Client: The site on this fatty acyl-CoA reductase mixes greasy side chains, acidic residues and a strand whose backbone offers hydrogen bonds. How does a nanobody satisfy such different kinds of chemistry at once?

The target is: MDLGRVQHFLQGTTILIIGATGFLAKVFLEKVLRVQPDIKKLYLLLRASNSDIASQRLQNEVIQTDLFRVLRDKWGKDFDSFISQKVVVVAGDISLENFGLENVNLQNEMLEEIDIIVNFAACTKFHER

The starting nanobody is: QVQLQESGGGLVQAGGSLRLSCAASERLSSFALVGWFRQGPGKEREFAAAISISGGRTYYADSVKGRFTISRDNDKNTVYLQMNSLKPDDTAVYYCAATSADSGIIAVRLPIGDYWGQGTQVTVSS

Predicted structure:
């Protein structure tokens, strides 16, 4: 994934990330948060049975890992606040109408805000060609 | 080579309606998203509407929401933009844009699509 191709569009933008617990997705997320903290919001769509499980996966599999150590050190005590301001985890499935979301207000907010979708599940298909 | 051909533009009085068509040279399932951008006189190209091919999700700019409706006909490989309650400010060249289904990056509201049509002029008189 070449972040440089789209980087100059990212200030003030909202990004939807699909496949967010994969390695490439974690690297992308860390890099965007580190080099473009001016993004408006990142939605992480995870296949999970509910939002509590999705949030737990975010914590355990993504932001508490060693990959995010530099970002945590940079923000120090403000790290949790920075993440909560920028990152919204959503339990859903891209193959379902409205991402499989039951919350109509969240669904409408996403549809009105998303500027870019980054699909790391498609990257798996790309590598198989 | 993928080709997108817009049609349906023209001159219309304020309050009127037009329907734009974007005919693709291949199946719509080859695309993740198809949308419309517009460029008015002296302005930069701006987002108007888009539709995700897989789920049918629609996206609109605030300036057209409630007045424009995007839809698709998979059998005809065509995406439509129904434009109602047209205003002089809607005067622009309207471009169809599409993103490949196997792209990892899908620009919804940004003008960085993989394929672009040549544009169709819409002029709304007062």

Consultant: Every structure and every verdict on binding here comes from computation, not from experiment. Residues are numbered sequentially along each chain, without an antibody numbering scheme.

In the starting model, CDR3 forms backbone hydrogen bonds with target D115, I117 and N119, and binder L110 and I112 rest against target F9. In CDR2, R57 and Y59 meet target L111, while framework K65 forms a salt bridge with target E112.

Client: What does G104V in CDR3 do?

Consultant: The modelled interaction gets stronger. Glycine offers only a backbone hydrogen bond to target N119. Valine keeps that bond and adds packing against target F120, so burying more hydrophobic surface is the likely benefit. This mutant becomes the parent sequence, the design on which edits are made.

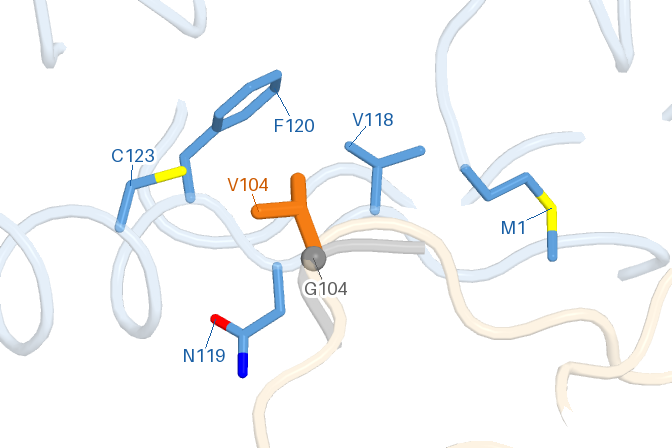
G104V near target N119 and F120, with the old residue gray, the new side chain orange and target residues blue. Only one of the repeated predictions is pictured each time, with dashes for its possible hydrogen bonds; the text counts only contacts that most of the models share.

Client: And P111I, further along that loop?

Consultant: The modelled interaction becomes much weaker. Binder P111 lies against target F9, whereas the mutant cannot be placed reliably on the target. Isoleucine is also hydrophobic, which suggests that proline's ring shape or backbone restraint is what matters.

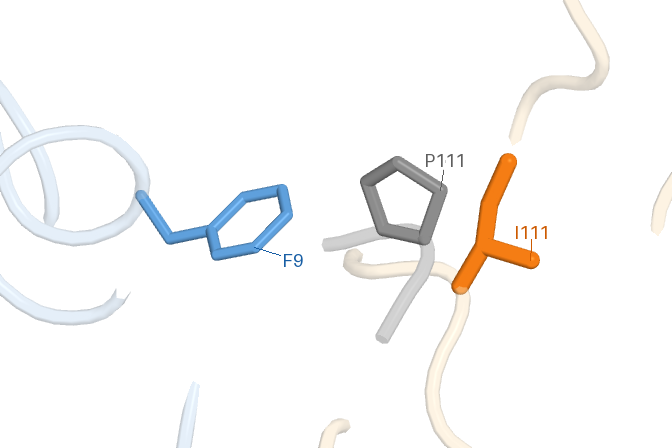
P111I beside target F9.

Client: How does Y59R in CDR2 fare?

Consultant: It weakens the modelled interaction. Tyrosine only grazes target L111 and I117, while arginine reaches target F99 and E112 and hydrogen bonds to the backbone of L111 and E112. Binder L33, S52 and S54 gain contacts too, but binder R109 loses its bond to the target I114 backbone. The arginines may be competing for the same helix end.

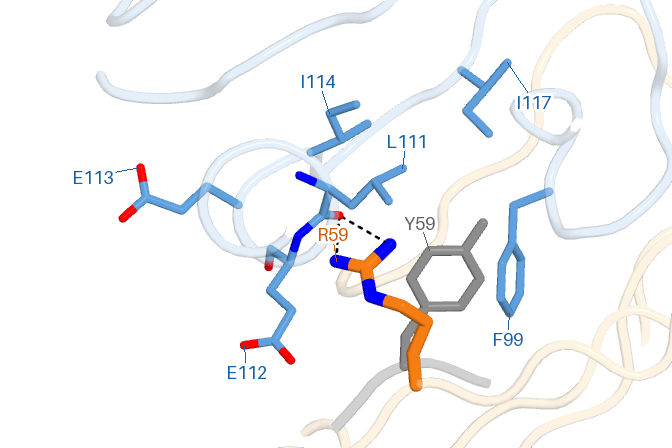
Y59R with target F99, L111, E112 and I114.

Client: What about Y59F?

Consultant: The modelled interaction stays about the same. Phenylalanine still brushes target L111, and binder L33 and S52 pick up target F99 without evident benefit. The tyrosine hydroxyl seems dispensable, but the parent sequence keeps Y59.

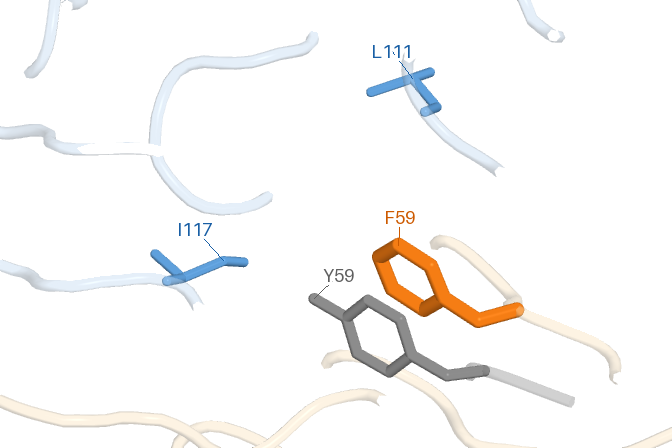
Y59F near target L111 and I117.

Client: What happens with D114T in CDR3?

Consultant: This mutant has a much weaker modelled interaction. Aspartate only skims target M1, and threonine makes no lasting contact. Despite new contacts at target F99, binder R109 loses its bond to target I114, and binder P111 and I112 leave target F9 and V6, respectively. The aspartate may therefore help position the loop.

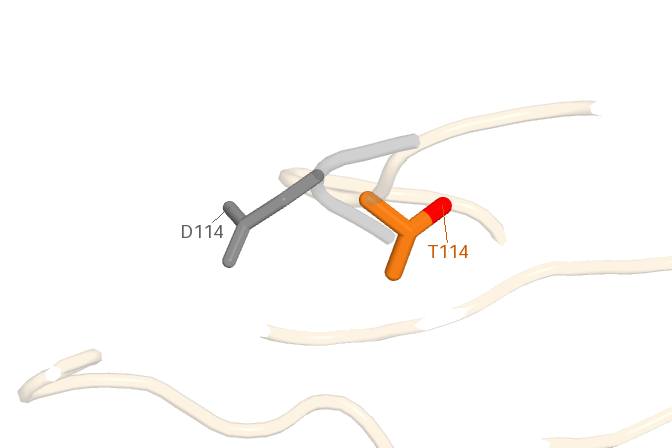
D114T, with the old binder laid onto the new pose and no target residue close enough to draw.

Client: And R109L, also in CDR3?

Consultant: The modelled interaction gets far weaker. Arginine hydrogen bonds to the backbone of target L111 and I114, lies against E112 and D115, and pairs its own backbone with D115. With leucine, no dependable pose emerges. Its side chain cannot donate hydrogen bonds or complement the nearby acids, which probably explains the loss.

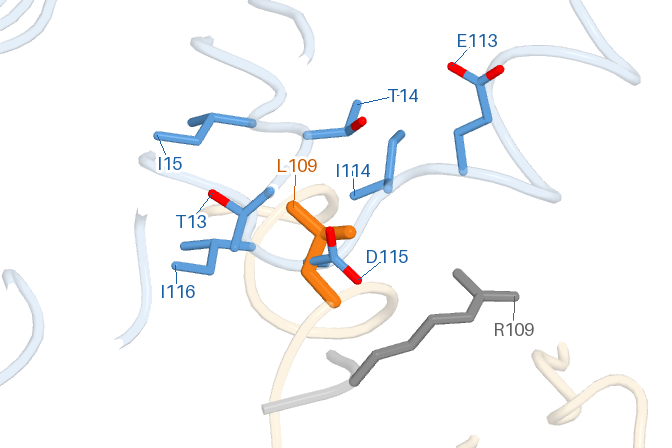
R109L laid onto the earlier design's pose, near target E113, I114 and D115.

Client: What does the CDR3 edit I105V change?

Consultant: It leaves the modelled interaction essentially level. Isoleucine packs against target M1, while the shorter valine lightly touches target I116 and I117. That M1 contact appears to matter little. The parent sequence retains I105.

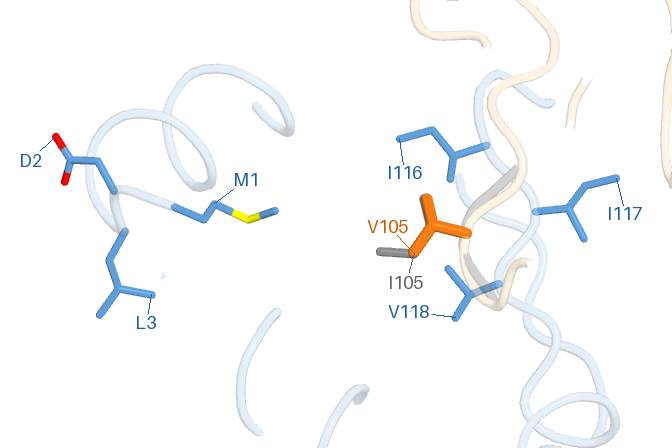
I105V among target M1, I116, I117 and V118.

Client: Suppose CDR2 and CDR3 change together, as Y59F+V108Y?

Consultant: Then the modelled interaction is much weaker. Binder position 59 loses its faint contacts. Binder V108 sits against target D115 and I117; tyrosine keeps the backbone bond to D115 but packs against target I114 instead. Binder R109 loses its backbone pairing with target D115, and binder I112 leaves target V6. Since Y59F alone is neutral, the bulky tyrosine is the likelier cause, though it is not tested alone.

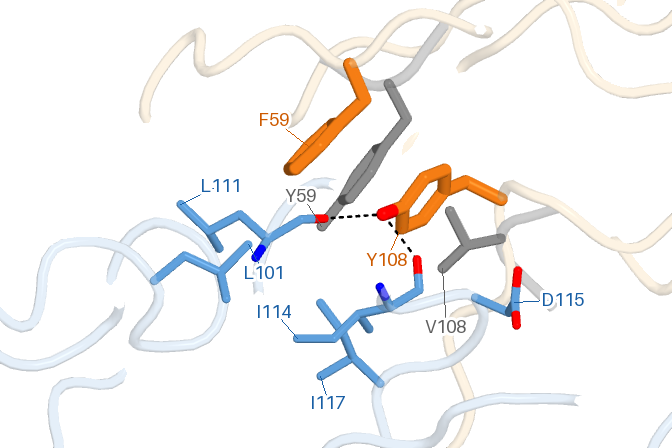
Y59F+V108Y with target L111, I114, D115 and I117.

Client: How about R109Y+I112V within CDR3?

Consultant: The modelled interaction weakens sharply. In the parent sequence, R109 bonds to the target backbone and I112 covers target V6 and F9; the mutant finds no convincing placement. Losing arginine is a plausible cause given R109L, but the share due to I112V is unknown.

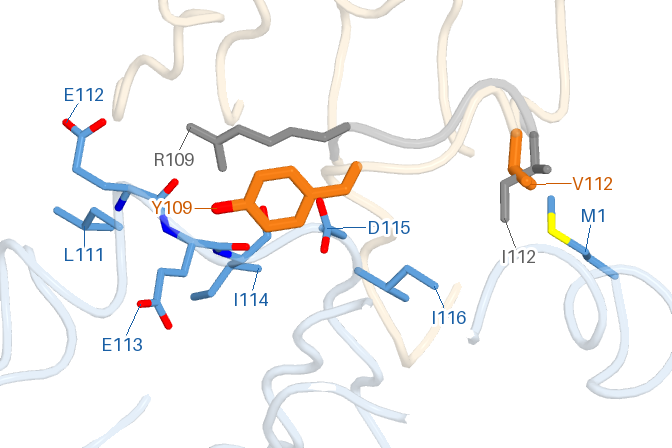
R109Y+I112V laid onto the earlier design's pose, near target M1, L111, I114 and D115.

Client: And R109K?

Consultant: That gives a weaker modelled interaction. Lysine preserves the packing and backbone pairing with target D115, but trades arginine's bonds to the backbone of target L111 and I114 for bonding to that of E112. Positive charge may help preserve the pose, while arginine's broad guanidinium group seems better at bridging backbone carbonyls.

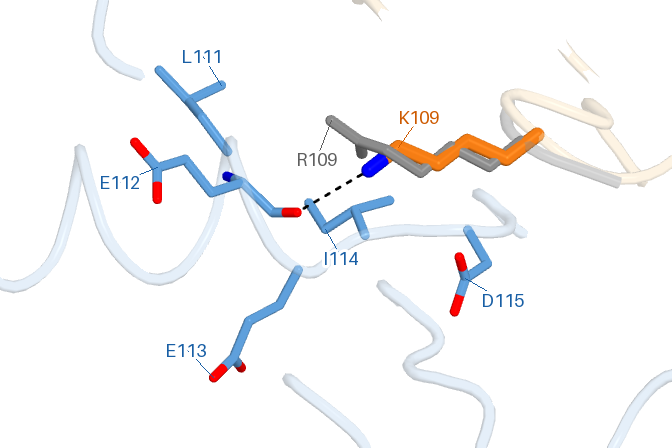
R109K beside target L111, E112, I114 and D115.

Client: What comes of D102G, earlier in CDR3?

Consultant: There is no appreciable change in the modelled interaction. Aspartate has no persistent partner, and glycine only brushes target A122, so this side chain appears to contribute little. The edit is not carried forward.

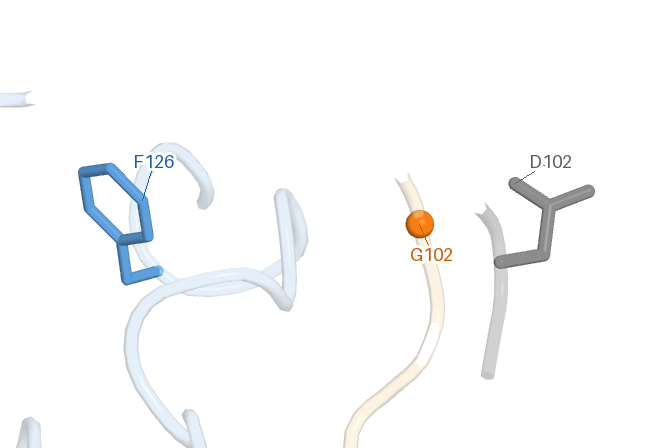
D102G with target F126.

Client: What about the CDR3 pair S103A+R109Q?

Consultant: It makes the modelled interaction far weaker. Binder S103 has no regular contact to lose, whereas R109 has its hydrogen bond network, and the mutant's pose is uncertain. Glutamine is polar but shorter and uncharged. Blaming it fits the other edits at 109, although S103A is not separately tested.

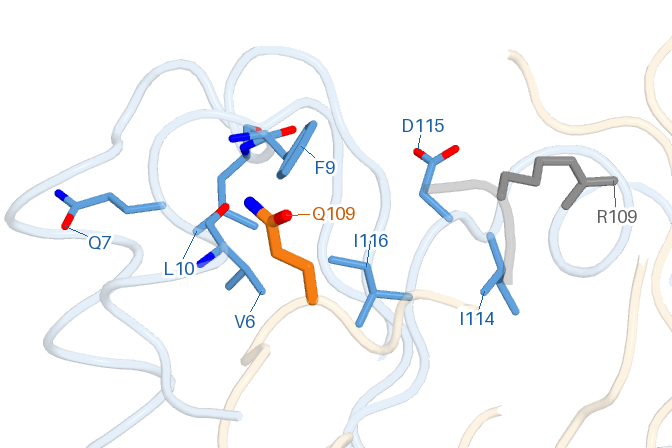
R109Q laid onto the earlier design's pose, near target F9, I114, D115 and I116.

Client: And D102E+I106F in the same loop?

Consultant: The modelled interaction comes out much weaker. Glutamate just reaches target F126, where aspartate has no steady contact. Phenylalanine keeps isoleucine's packing and backbone bond with target I117 and adds target F99. Binder S52 gains target N98 and F99, but binder P111 loses target F9. The larger ring may shift the loop, though the contacts do not clearly explain so large a loss, and neither edit is isolated.

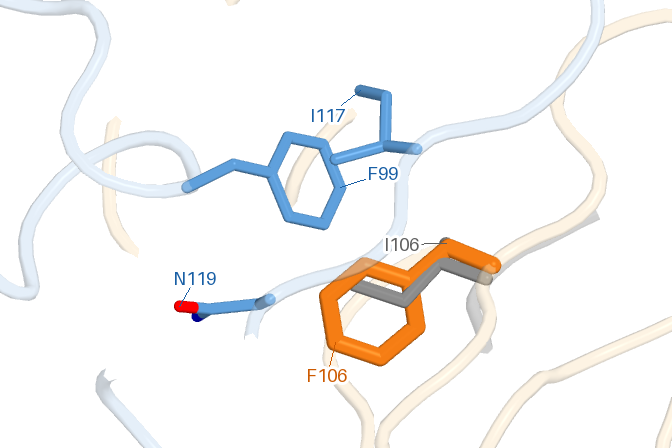
I106F among target F99, I117 and N119.

Client: How does A107P, in the middle of CDR3, turn out?

Consultant: It strengthens the modelled interaction. Alanine lightly touches target D115, and proline adds only a glancing contact with target I116, which hardly explains the gain. Proline may hold the loop in a shape that suits the backbone pairing on either side. The parent sequence now carries G104V+A107P.

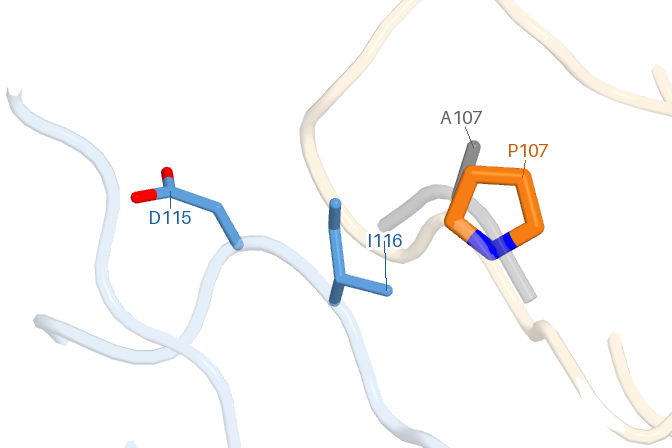
A107P beside target D115 and I116.

Client: What does S52Y+P111R, spanning CDR2 and CDR3, do?

Consultant: The modelled interaction gets much weaker. Serine hydrogen bonds to target N98 and touches F99, while tyrosine meets target I94 and I117 instead. Arginine gives up proline's contact with target F9 and finds no stable replacement. Binder L110 also loses target D115, and binder I112 loses target V6. Removing the proline is suspect given P111I, but either edit could contribute.

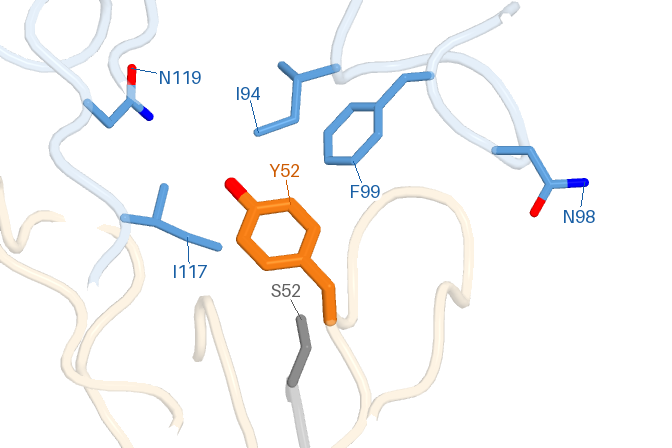
S52Y with target I94, N98, F99 and I117.

Client: And L110P in CDR3?

Consultant: A far weaker modelled interaction results. Leucine nestles against target F9, T13, D115 and I116, and proline holds none of them. Binder R109 gains a salt bridge to target D115 but loses its packing there and its bond to target I114, while binder I106 loses packing against target I117. Proline probably both removes a hydrophobic anchor and distorts the loop.

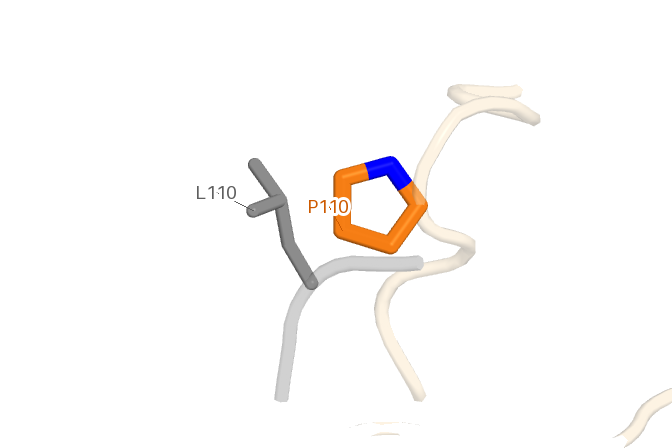
L110P, with the old binder laid onto the new pose and no target residue near enough to show.

Client: What about G55F+R57F in CDR2?

Consultant: The modelled interaction grows stronger. Glycine scarcely reaches target N98, whereas F55 packs against target I18, F99 and I117. Binder F57 gives up arginine's backbone hydrogen bond with target N98, keeps the packing against N98 and L111, and adds F99. Binder I105 also gains target V6 and V118. The rings plausibly cover a hydrophobic patch, though neither can be credited alone. Both edits join the parent sequence.

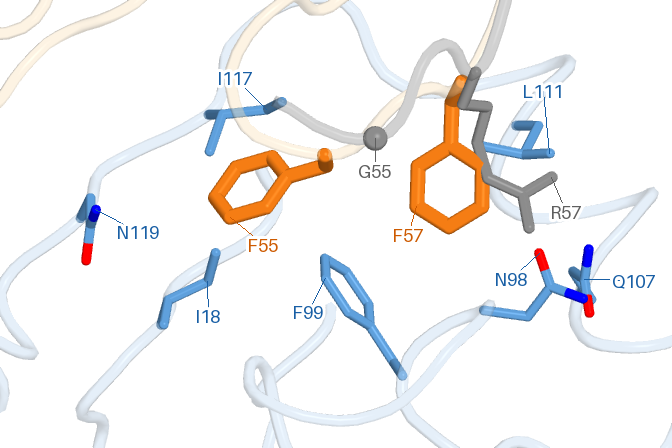
G55F+R57F with target I18, N98, F99, L111 and I117.

Client: And V104I in CDR3?

Consultant: The modelled interaction holds about steady. Isoleucine keeps valine's backbone bond to target N119 and its packing against F120, and binder I112 picks up target M1. The extra carbon seems to add little, so V104 stays.

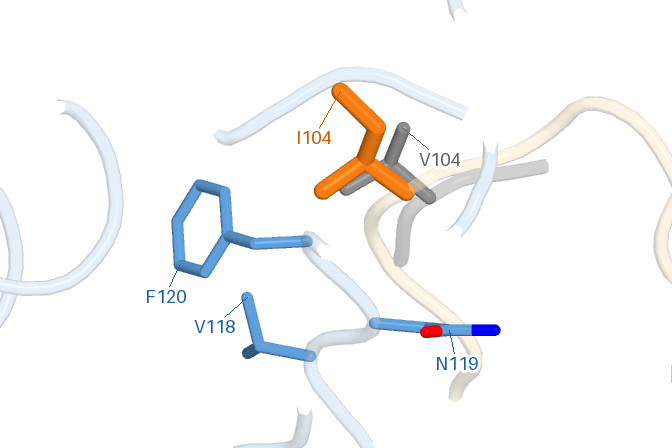
V104I beside target V118, N119 and F120.

Client: Which design is best overall?

Consultant: It is G55F+R57F+G104V+A107P, with a confidently predicted interface and a modelled interaction far stronger than at the start.

Its sequence is: QVQLQESGGGLVQAGGSLRLSCAASERLSSFALVGWFRQGPGKEREFAAAISISFGFTYYADSVKGRFTISRDNDKNTVYLQMNSLKPDDTAVYYCAATSADSVIIPVRLPIGDYWGQGTQVTVSS

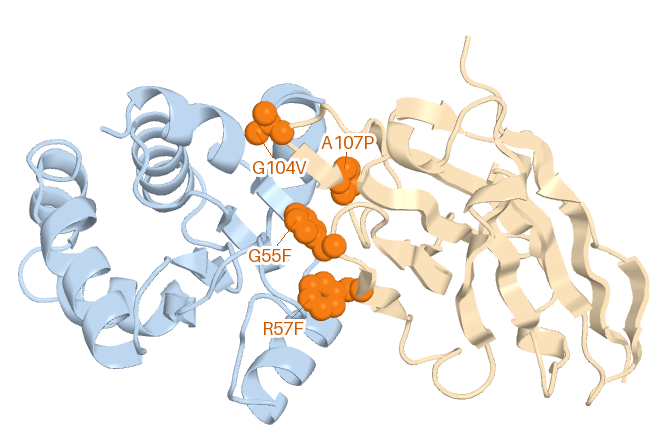
The whole final complex, with the target pale blue, the binder pale orange and side chains that differ from the start as orange spheres.

Client: So what does this target want from a binder?

Consultant: The predictions favor a CDR3 whose positions 104, 106, 108 and 109 pair with the backbone of target N119, I117 and D115. Arginine is preferred at binder 109, where it bonds to the backbone around target L111 to I114, and even lysine falls short. Valine or isoleucine at binder 104 covers target F120, and proline suits binder 107.

On the flanks, they favor hydrophobic cover: binder L110, P111 and I112 around target F9, and the F55 and F57 pair around target F99. Binder D114 is worth keeping and forms a salt bridge with target R5 in the final model, as binder K65 does with target E112.

Y59F, D102G and I105V are each tolerated. The predictions argue against replacing binder R109 or P111, placing proline at 110 or arginine at 59, and, less certainly because the edits come in pairs, putting large aromatic rings at 106 or 108.